# Mutating a nanobody against a bacterial thioesterase

The target is a bacterial PaaI family thioesterase: MTNSGRFDGAAPMPARCLGLTTMHVEPGSVAISGRVDPEYDDDPECIHSLTSATLDVALDRAVRSTLDESHASAVIELTVRYARSFNSANGNLICRASVTQLSEHLGTASAHIVDADENRFVEADATCMIRRI

The starting binder is a nanobody, numbered sequentially along its chain: QVQLQESGGGLVQPGGSLRLSCAASGSVSNIIAMGWYRQTPGNQRELVATIFSNGRTNYADSLKGRFTISRENAENTVYLQMNSLKPEDTAIYYCKYNPRPTSTDTADYWGQGTQVTVSS

In silico complex, binder last:
Amino acid sequence: MTNSGRFDGAAPMPARCLGLTTMHVEPGSVAISGRVDPEYDDDPECIHSLTSATLDVALDRAVRSTLDESHASAVIELTVRYARSFNSANGNLICRASVTQLSEHLGTASAHIVDADENRFVEADATCMIRRI
Amino acid sequence: QVQLQESGGGLVQPGGSLRLSCAASGSVSNIIAMGWYRQTPGNQRELVATIFSNGRTNYADSLKGRFTISRENAENTVYLQMNSLKPEDTAIYYCKYNPRPTSTDTADYWGQGTQVTVSS
């Protein structure tokens, strides 16, 4: 199970704070899922901010999943497009990020947040720098 | 539309070698990754190896050193060289092709699989 590449465990802290607690990683892609913590239902600005942080880490992890341990990535450009608001009432959500381009020194990725019915709430794109460490 | 054709599977003795190939045809463009997965009865498909468009490779930890993924310069065919084969490597091997996703389409393509059997 642990070496299958289908389930990698707990999501990064920004996503966990939002309530998206489960992360699955495959080469070049990431899925982070869960339900928005009801604590935030009366604070849509907090959801909005945690959403961008969640997308940032998801996009970076998608690029990082293509790298070995001698390389690191860092987001240098992030664009988030908020199409629809959401909160705990929307049930289980999935943040999916996938690599869109790779070069020696840069990787780009795109992501979205959807529910089980594929209603799209947020989209994002990132450019990541790839450097040797 | 992309079609994948695997070949190179078969029966081999323990310690032997096989080379799998996967040819992609159709509207092949902007490949992000191609790779190999394998599946035994009753289990999920597991990653074997991936090669990315920038030449980087990723292997399942247990297979490092025995299996090598490579591709032709034309980028339409990938190979899996499998050395020092063990009975535990017996499985159906599937080719996977990951095109560059569009804003709403993240579909991946899979081949039909080729059987590898390692038995004395």

All structures and binding outcomes here are computed predictions, not laboratory measurements.

## The CDR loops and the target's strand around T100

Do S53->F, K96->Y and R100->Y give the target a stronger partner than the starting design, our first parent? No, a weaker one is predicted.

In the parent's CDR3, K96 forms a salt bridge with target E26 and R100 lies against target T100 and Q101, while S53 in CDR2 only grazes target L102. Tyrosine cannot supply lysine's positive charge, and three new rings may be hard to accommodate. The mutant has no reliable modelled pose, so these explanations are inferences.

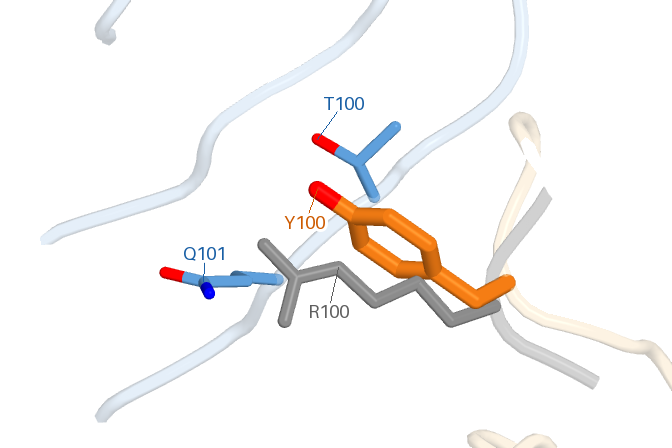
R100->Y is overlaid on the parent's pose, with the old side chain in gray, the new one in orange and target T100 and Q101 in blue. Each close-up shows one of several predicted models, with close polar atoms joined by dashes; only those that persist from model to model count as bonds in the text.

If the parent acquires R56->N, P101->F and T104->I, which way does predicted binding move? Downward, most likely.

R56, in CDR2, rests on target L67 and H71 and hydrogen-bonds to the histidine. In CDR3, P101 sits on target S98 and T100, and T104 brushes target R120. Asparagine may be too short to do the arginine's job, though the mutant's placement is too uncertain to tell.

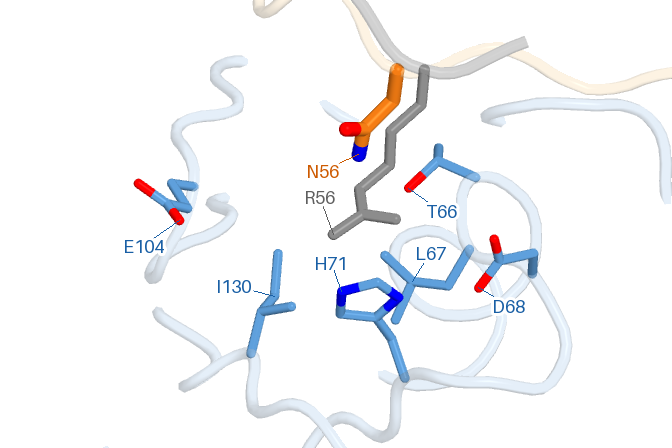
R56->N is shown with target T66, L67, D68 and H71.

True or false: R56->K with R100->S would cost the binder some binding. True, a loss is predicted.

Lysine keeps the charge at 56 but lacks the flat guanidinium group that may suit target H71. Serine has little length to lay along target T100 and Q101. With no dependable pose, neither mutation can be singled out.

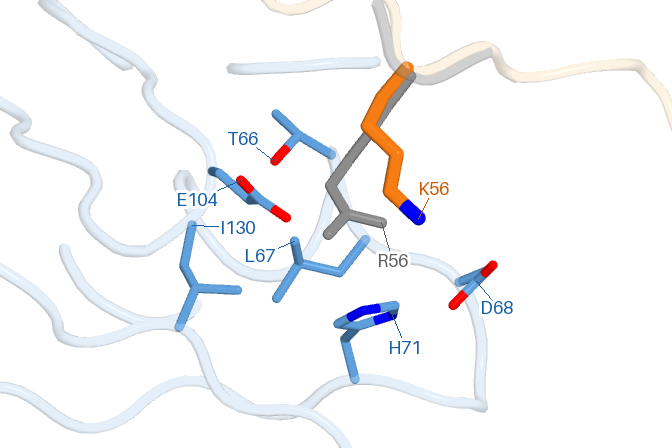
R56->K is overlaid on the parent's pose near target L67, D68 and H71.

Is the mutant carrying F52->N, R100->N and P101->M a stronger binder? No, it is modelled as weaker.

The ring of F52 in CDR2 covers target P27, T66 and L102, a largely nonpolar patch that a small amide would probably fill poorly. Both CDR3 residues lying on target T100 change too, and no convincing complex emerges.

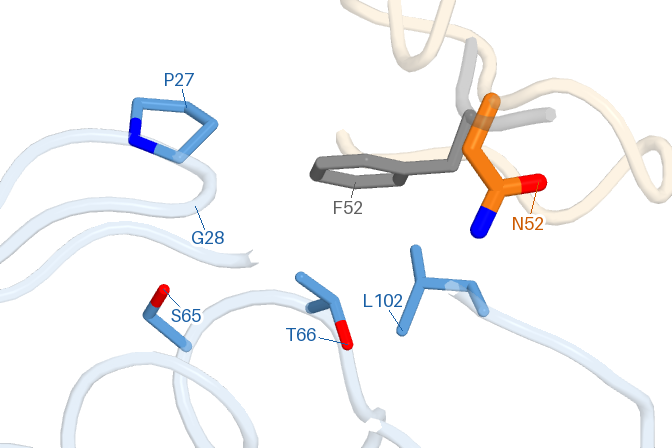
F52->N is overlaid on the parent's pose beside target P27, T66 and L102.

Are S53->G, N54->Y and P101->N predicted to strengthen or weaken binding? To weaken it.

In CDR2, N54 nestles against target L102 and S103 and hydrogen-bonds to that serine's backbone. Tyrosine is unlikely to reproduce such a short-range bond, while gaining a glycine and losing a proline may loosen both loops. The mutant's own contacts remain unresolved.

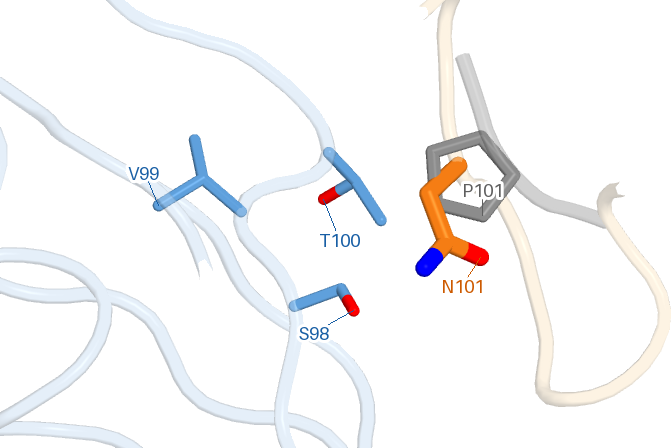
P101->N is shown with target S98, V99 and T100.

What is the net effect of I32->N, S53->M and P101->S? A net loss in predicted binding.

I32, in CDR1, presses on target V99 and T100, where a branched hydrocarbon is a natural match. This mutant turns both it and P101 polar and enlarges residue 53. Poorer nonpolar packing is a plausible cause, but there is no trustworthy pose to confirm it.

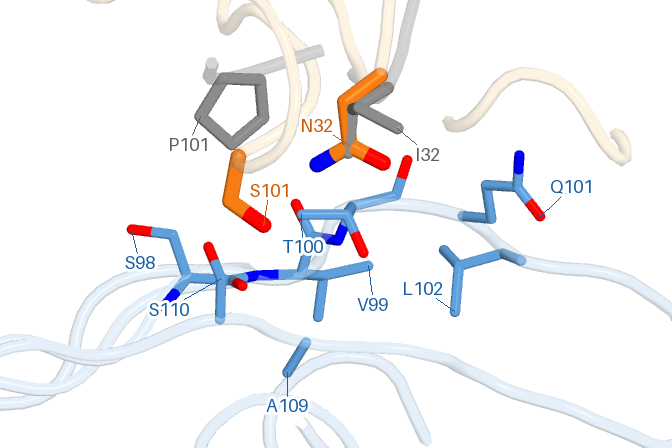
P101->S and I32->N are overlaid on the parent's pose along target S98, V99 and T100.

## Around binder positions 100 and 101

Would T50->I with R100->P give the target a stronger partner? No, the prediction is a weaker one.

T50 in CDR2 touches target P27, which might seem to welcome isoleucine. Proline, however, removes the long side chain lying on target T100 and Q101 and restricts the CDR3 backbone. The mutant finds no clear placement, and any benefit from isoleucine would be hidden.

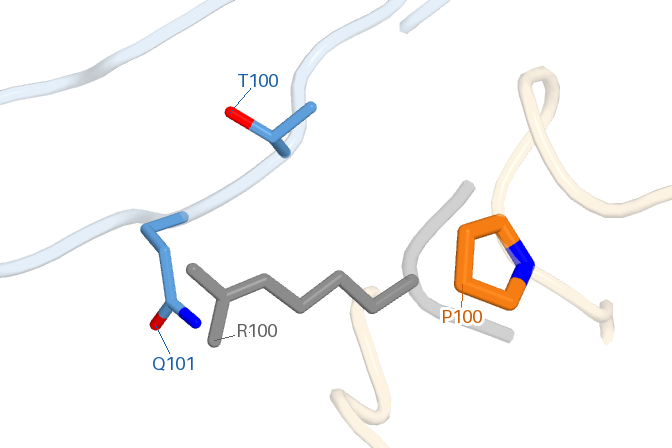
R100->P is shown with target T100 and Q101.

Suppose the parent takes on S53->L, R100->M and T106->F: where does binding go? Down, according to the prediction.

Methionine mimics arginine's flexible stem but lacks its charged tip. The other mutations add nonpolar bulk where S53 hardly meets the target and CDR3's T106 has no lasting contact. No settled pose results, so extra hydrophobicity does not appear to be enough.

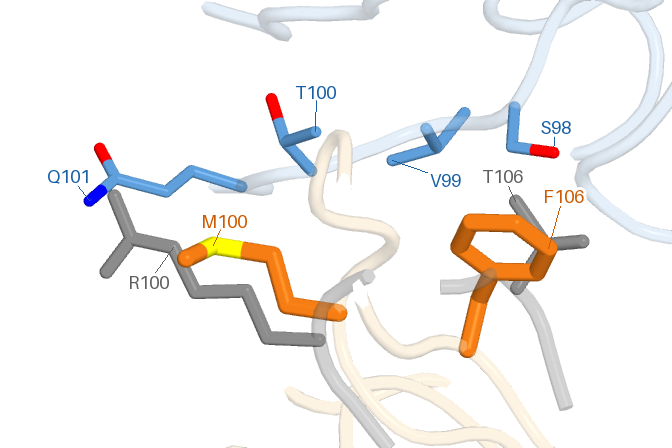
R100->M and T106->F are overlaid on the parent's pose near target S98 through Q101.

Is it true that R100->L with P101->R would cost binding? It is; binding is computed to fall.

The pair effectively moves the arginine one step along CDR3, giving up the proline that sits on target S98 and T100. The new contacts cannot be assigned. Every replacement of R100 so far has accompanied a loss, which suggests that it matters, although it has never changed alone.

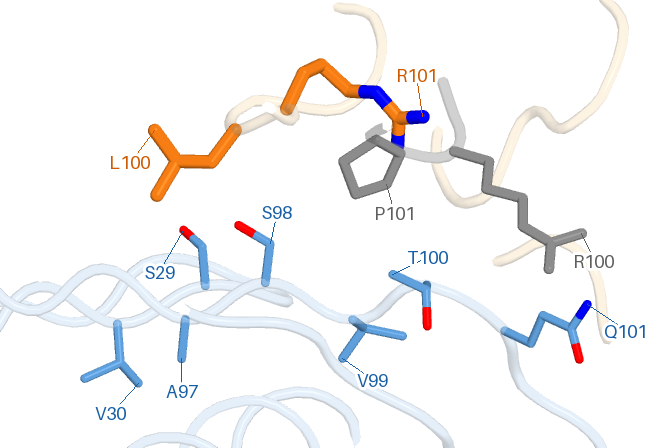
P101->R and R100->L are overlaid on the parent's pose beside target S98 through Q101.

Does the mutant with R56->K, P101->A and S103->W bind more strongly? No, it is expected to bind more weakly.

Besides altering the residues that meet target H71 and S98, it puts a large indole at binder S103 in CDR3, which has a backbone hydrogen bond with target R120. That kind of bond depends mainly on loop position, which tryptophan could disturb. The modelled complex is too uncertain to say.

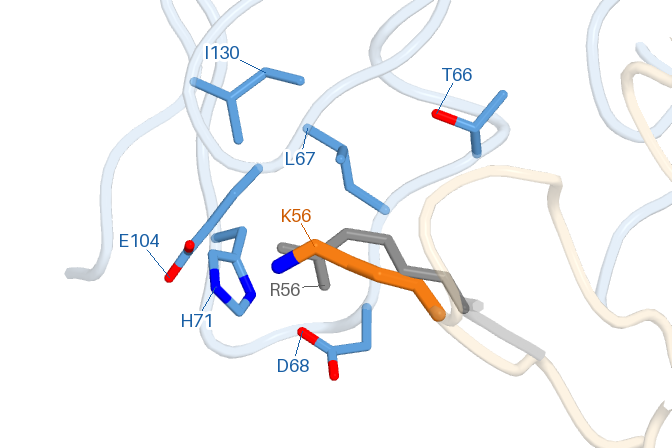
R56->K is shown with target L67, D68, H71 and E104.

## The CDR2 face and the target around L67

Should we expect N58->K, P99->L and P101->R to strengthen or weaken binding? They are predicted to strengthen it greatly, and this mutant becomes the parent.

In CDR2, N58 only skims target S65. K58 stretches across target S4, G5, P27, T66 and L67 and hydrogen-bonds to the backbone of target N3 and L67. Lysine suits such a site because its hydrocarbon stem can pack while its amino group reaches backbone carbonyls.

In CDR3, position 99 has no steady contact before or after, and R101 gives up the proline's packing without replacing it. Elsewhere, F52 gains target G28, framework D61 hydrogen-bonds to the backbone of target S4, and R100 hydrogen-bonds to target Q101. The binder loses T50's contact with target P27, along with backbone hydrogen bonds from framework R45 to target R6 and from its own S103 to target R120.

K58 is the likeliest source of the gain, but replacing two prolines could also reshape CDR3. P101 is evidently dispensable in this combination, a warning against blaming it for the earlier losses.

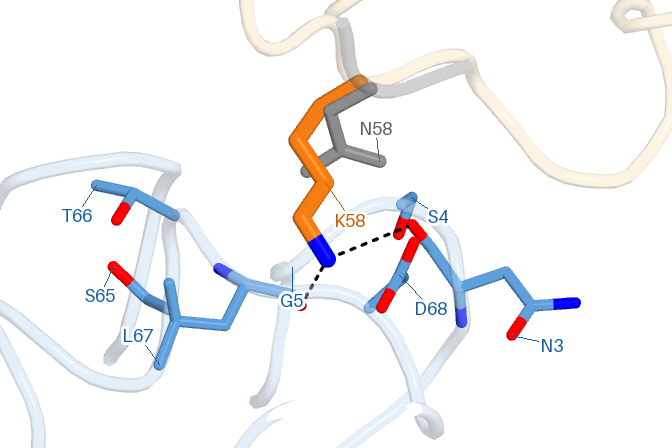
N58->K is shown with target N3, S4, G5, S65, T66 and L67.

What net effect do R56->K, K58->P and D105->S have on this new parent? A large predicted loss.

Proline has neither K58's reach nor an amino group for the target backbone, and R56's hold on target H71 is altered at the same time. D105 in CDR3 only brushes target S110 and R120, so the CDR2 mutations are the more natural suspects. No reliable pose is available to check this.

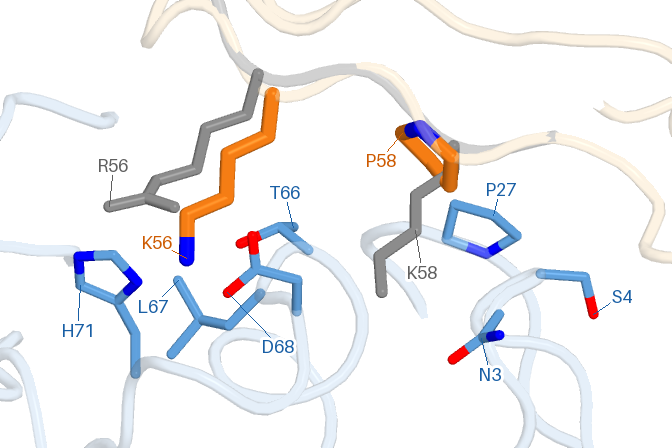
K58->P and R56->K are overlaid on the parent's pose near target N3, S4, L67 and H71.

Can F52->H with N54->H offer the target a stronger partner? No, a far weaker one is predicted.

Histidine keeps a ring at 52, but a smaller, more polar one for covering target P27, G28, T66 and L102. At 54 it can donate a hydrogen bond, though perhaps not at the angle the backbone of target S103 requires. The mutant cannot be placed with confidence even with K58 present, so that lysine alone seems insufficient.

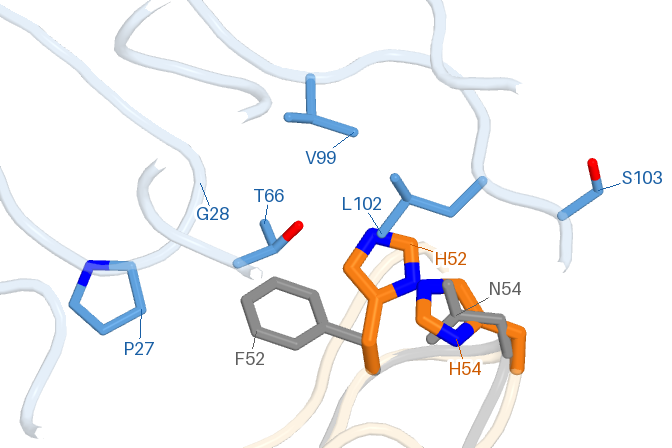
F52->H and N54->H are overlaid on the parent's pose beside target P27, T66, L102 and S103.

Imagine the parent acquiring I32->F, K58->P and Y59->W: which direction does binding take? Sharply downward, in the prediction.

Proline again removes the lysine's packing and hydrogen bonds. Larger side chains also arrive at I32, already against target V99 and T100, and at CDR2's Y59, which lightly touches target N3 and S4. Crowding may add to the damage, but the pose is unresolved.

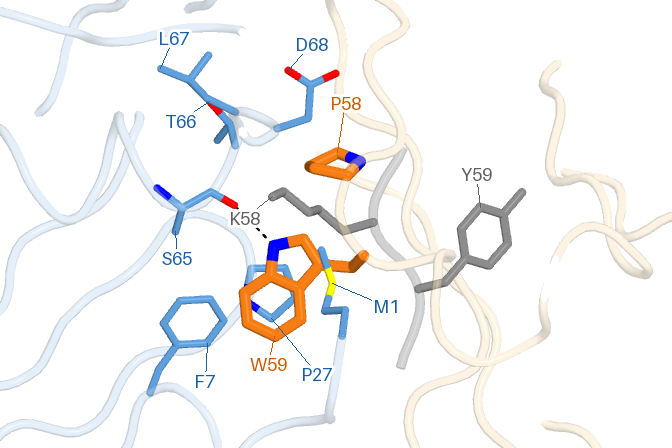
K58->P and Y59->W are shown with target P27, S65, T66 and L67.

True or false: F52->N, R56->Q and S103->H would reduce binding. True, and the computed loss is large.

Binder S103 now barely reaches target T100, so it has little contact to lose. More probably, the trouble is removing the ring from target P27 and L102, or shortening and neutralizing the side chain on target L67 and H71. Without a credible pose, these cannot be separated.

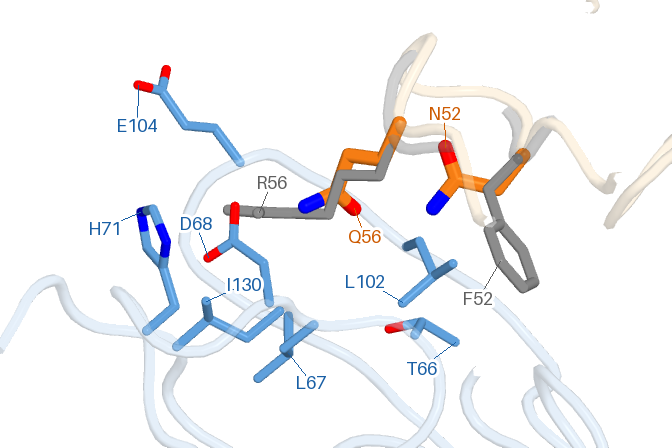
R56->Q and F52->N are overlaid on the parent's pose near target T66, L67, H71 and L102.

Is the I32->L, R56->Y and K58->F mutant a stronger binder? No, it is predicted to be much weaker.

Leucine is a modest change of shape against target V99. The aromatics replace flexible, positive side chains that both pack and hydrogen-bond around target L67, and phenylalanine has no donor for the backbone there. The mutant has no well-defined pose, consistent with this site needing more than bulk.

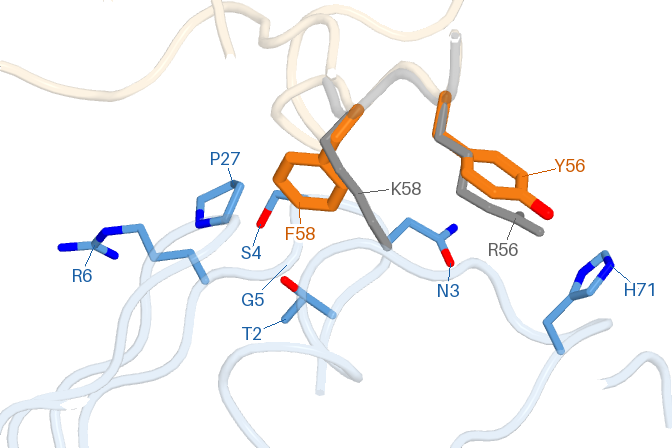
K58->F and R56->Y are overlaid on the parent's pose near target N3, S4, G5, P27 and H71.

## CDR3 positions 103 and 105

Are S103->R and D105->Q predicted to strengthen or weaken binding? To strengthen it, and both mutations are kept.

Where the serine only grazed target T100, binder R103 forms a salt bridge with target D125. It also comes close to the like charge of target R81, which may offset some of the benefit. Q105 drops the aspartate's faint contacts with target S110 and R120 and makes no steady new ones. The salt bridge is the most visible explanation, although the two mutations are not tested separately.

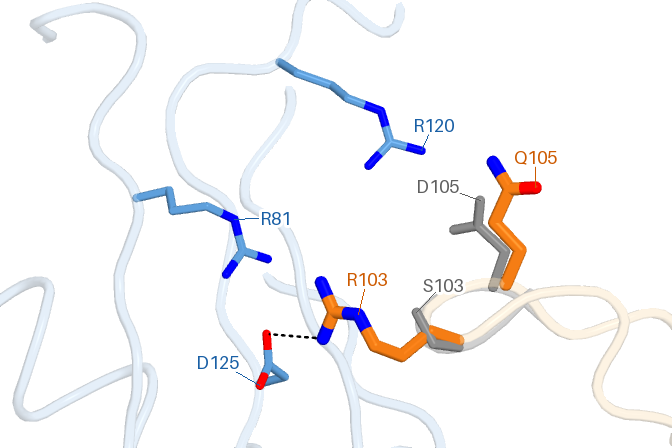
S103->R and D105->Q are shown with target R81, R120 and D125.

## What this target wants from a binder

The best design carries N58->K, P99->L, P101->R, S103->R and D105->Q: QVQLQESGGGLVQPGGSLRLSCAASGSVSNIIAMGWYRQTPGNQRELVATIFSNGRTKYADSLKGRFTISRENAENTVYLQMNSLKPEDTAIYYCKYNLRRTRTQTADYWGQGTQVTVSS

It is predicted to bind far better than the starting design, with a moderately confident interface.

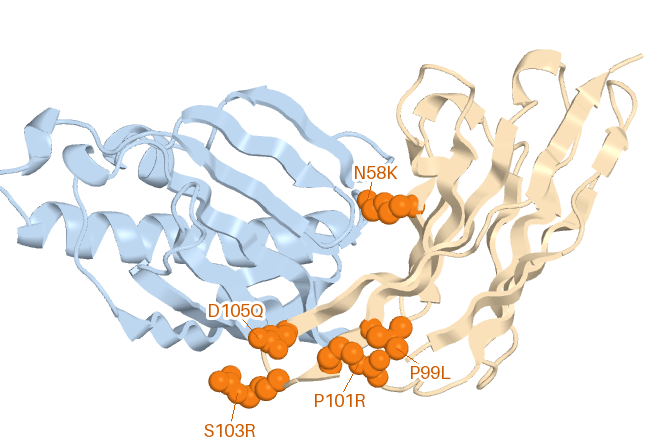
The whole final complex is shown with the target in pale blue, the binder in pale orange and the mutated side chains as orange spheres.

The predictions favor an interface centered on CDR2. Binder position 52 suits a nonpolar ring over target P27, G28, T66 and L102. Small polar residues at 53 and 54 hydrogen-bond to the backbone of target L102 and S103. Positions 56 and 58 suit long, positive side chains that both pack and donate hydrogen bonds: arginine against target H71, and lysine reaching the backbone of target L67. In the framework, L47 rests on target R6 and P27, and D61 bonds to the backbone of target S4.

Along the target's V99 to Q101 strand, the favored binder residues are a branched, nonpolar I32 and a long R100, supported by T106 on target T100. Binder T104 lies on target S110, and arginine at 103 pairs with target D125 despite the nearby R81. Binder positions 99, 101 and 105 make no steady contact in the best design.

The predictions argue against making position 52 polar, enlarging 53 or 54, replacing R56 (even with lysine) or R100, and putting proline or phenylalanine at 58. Because every mutant combines mutations, these are patterns across designs, and the contribution of any single residue remains an inference.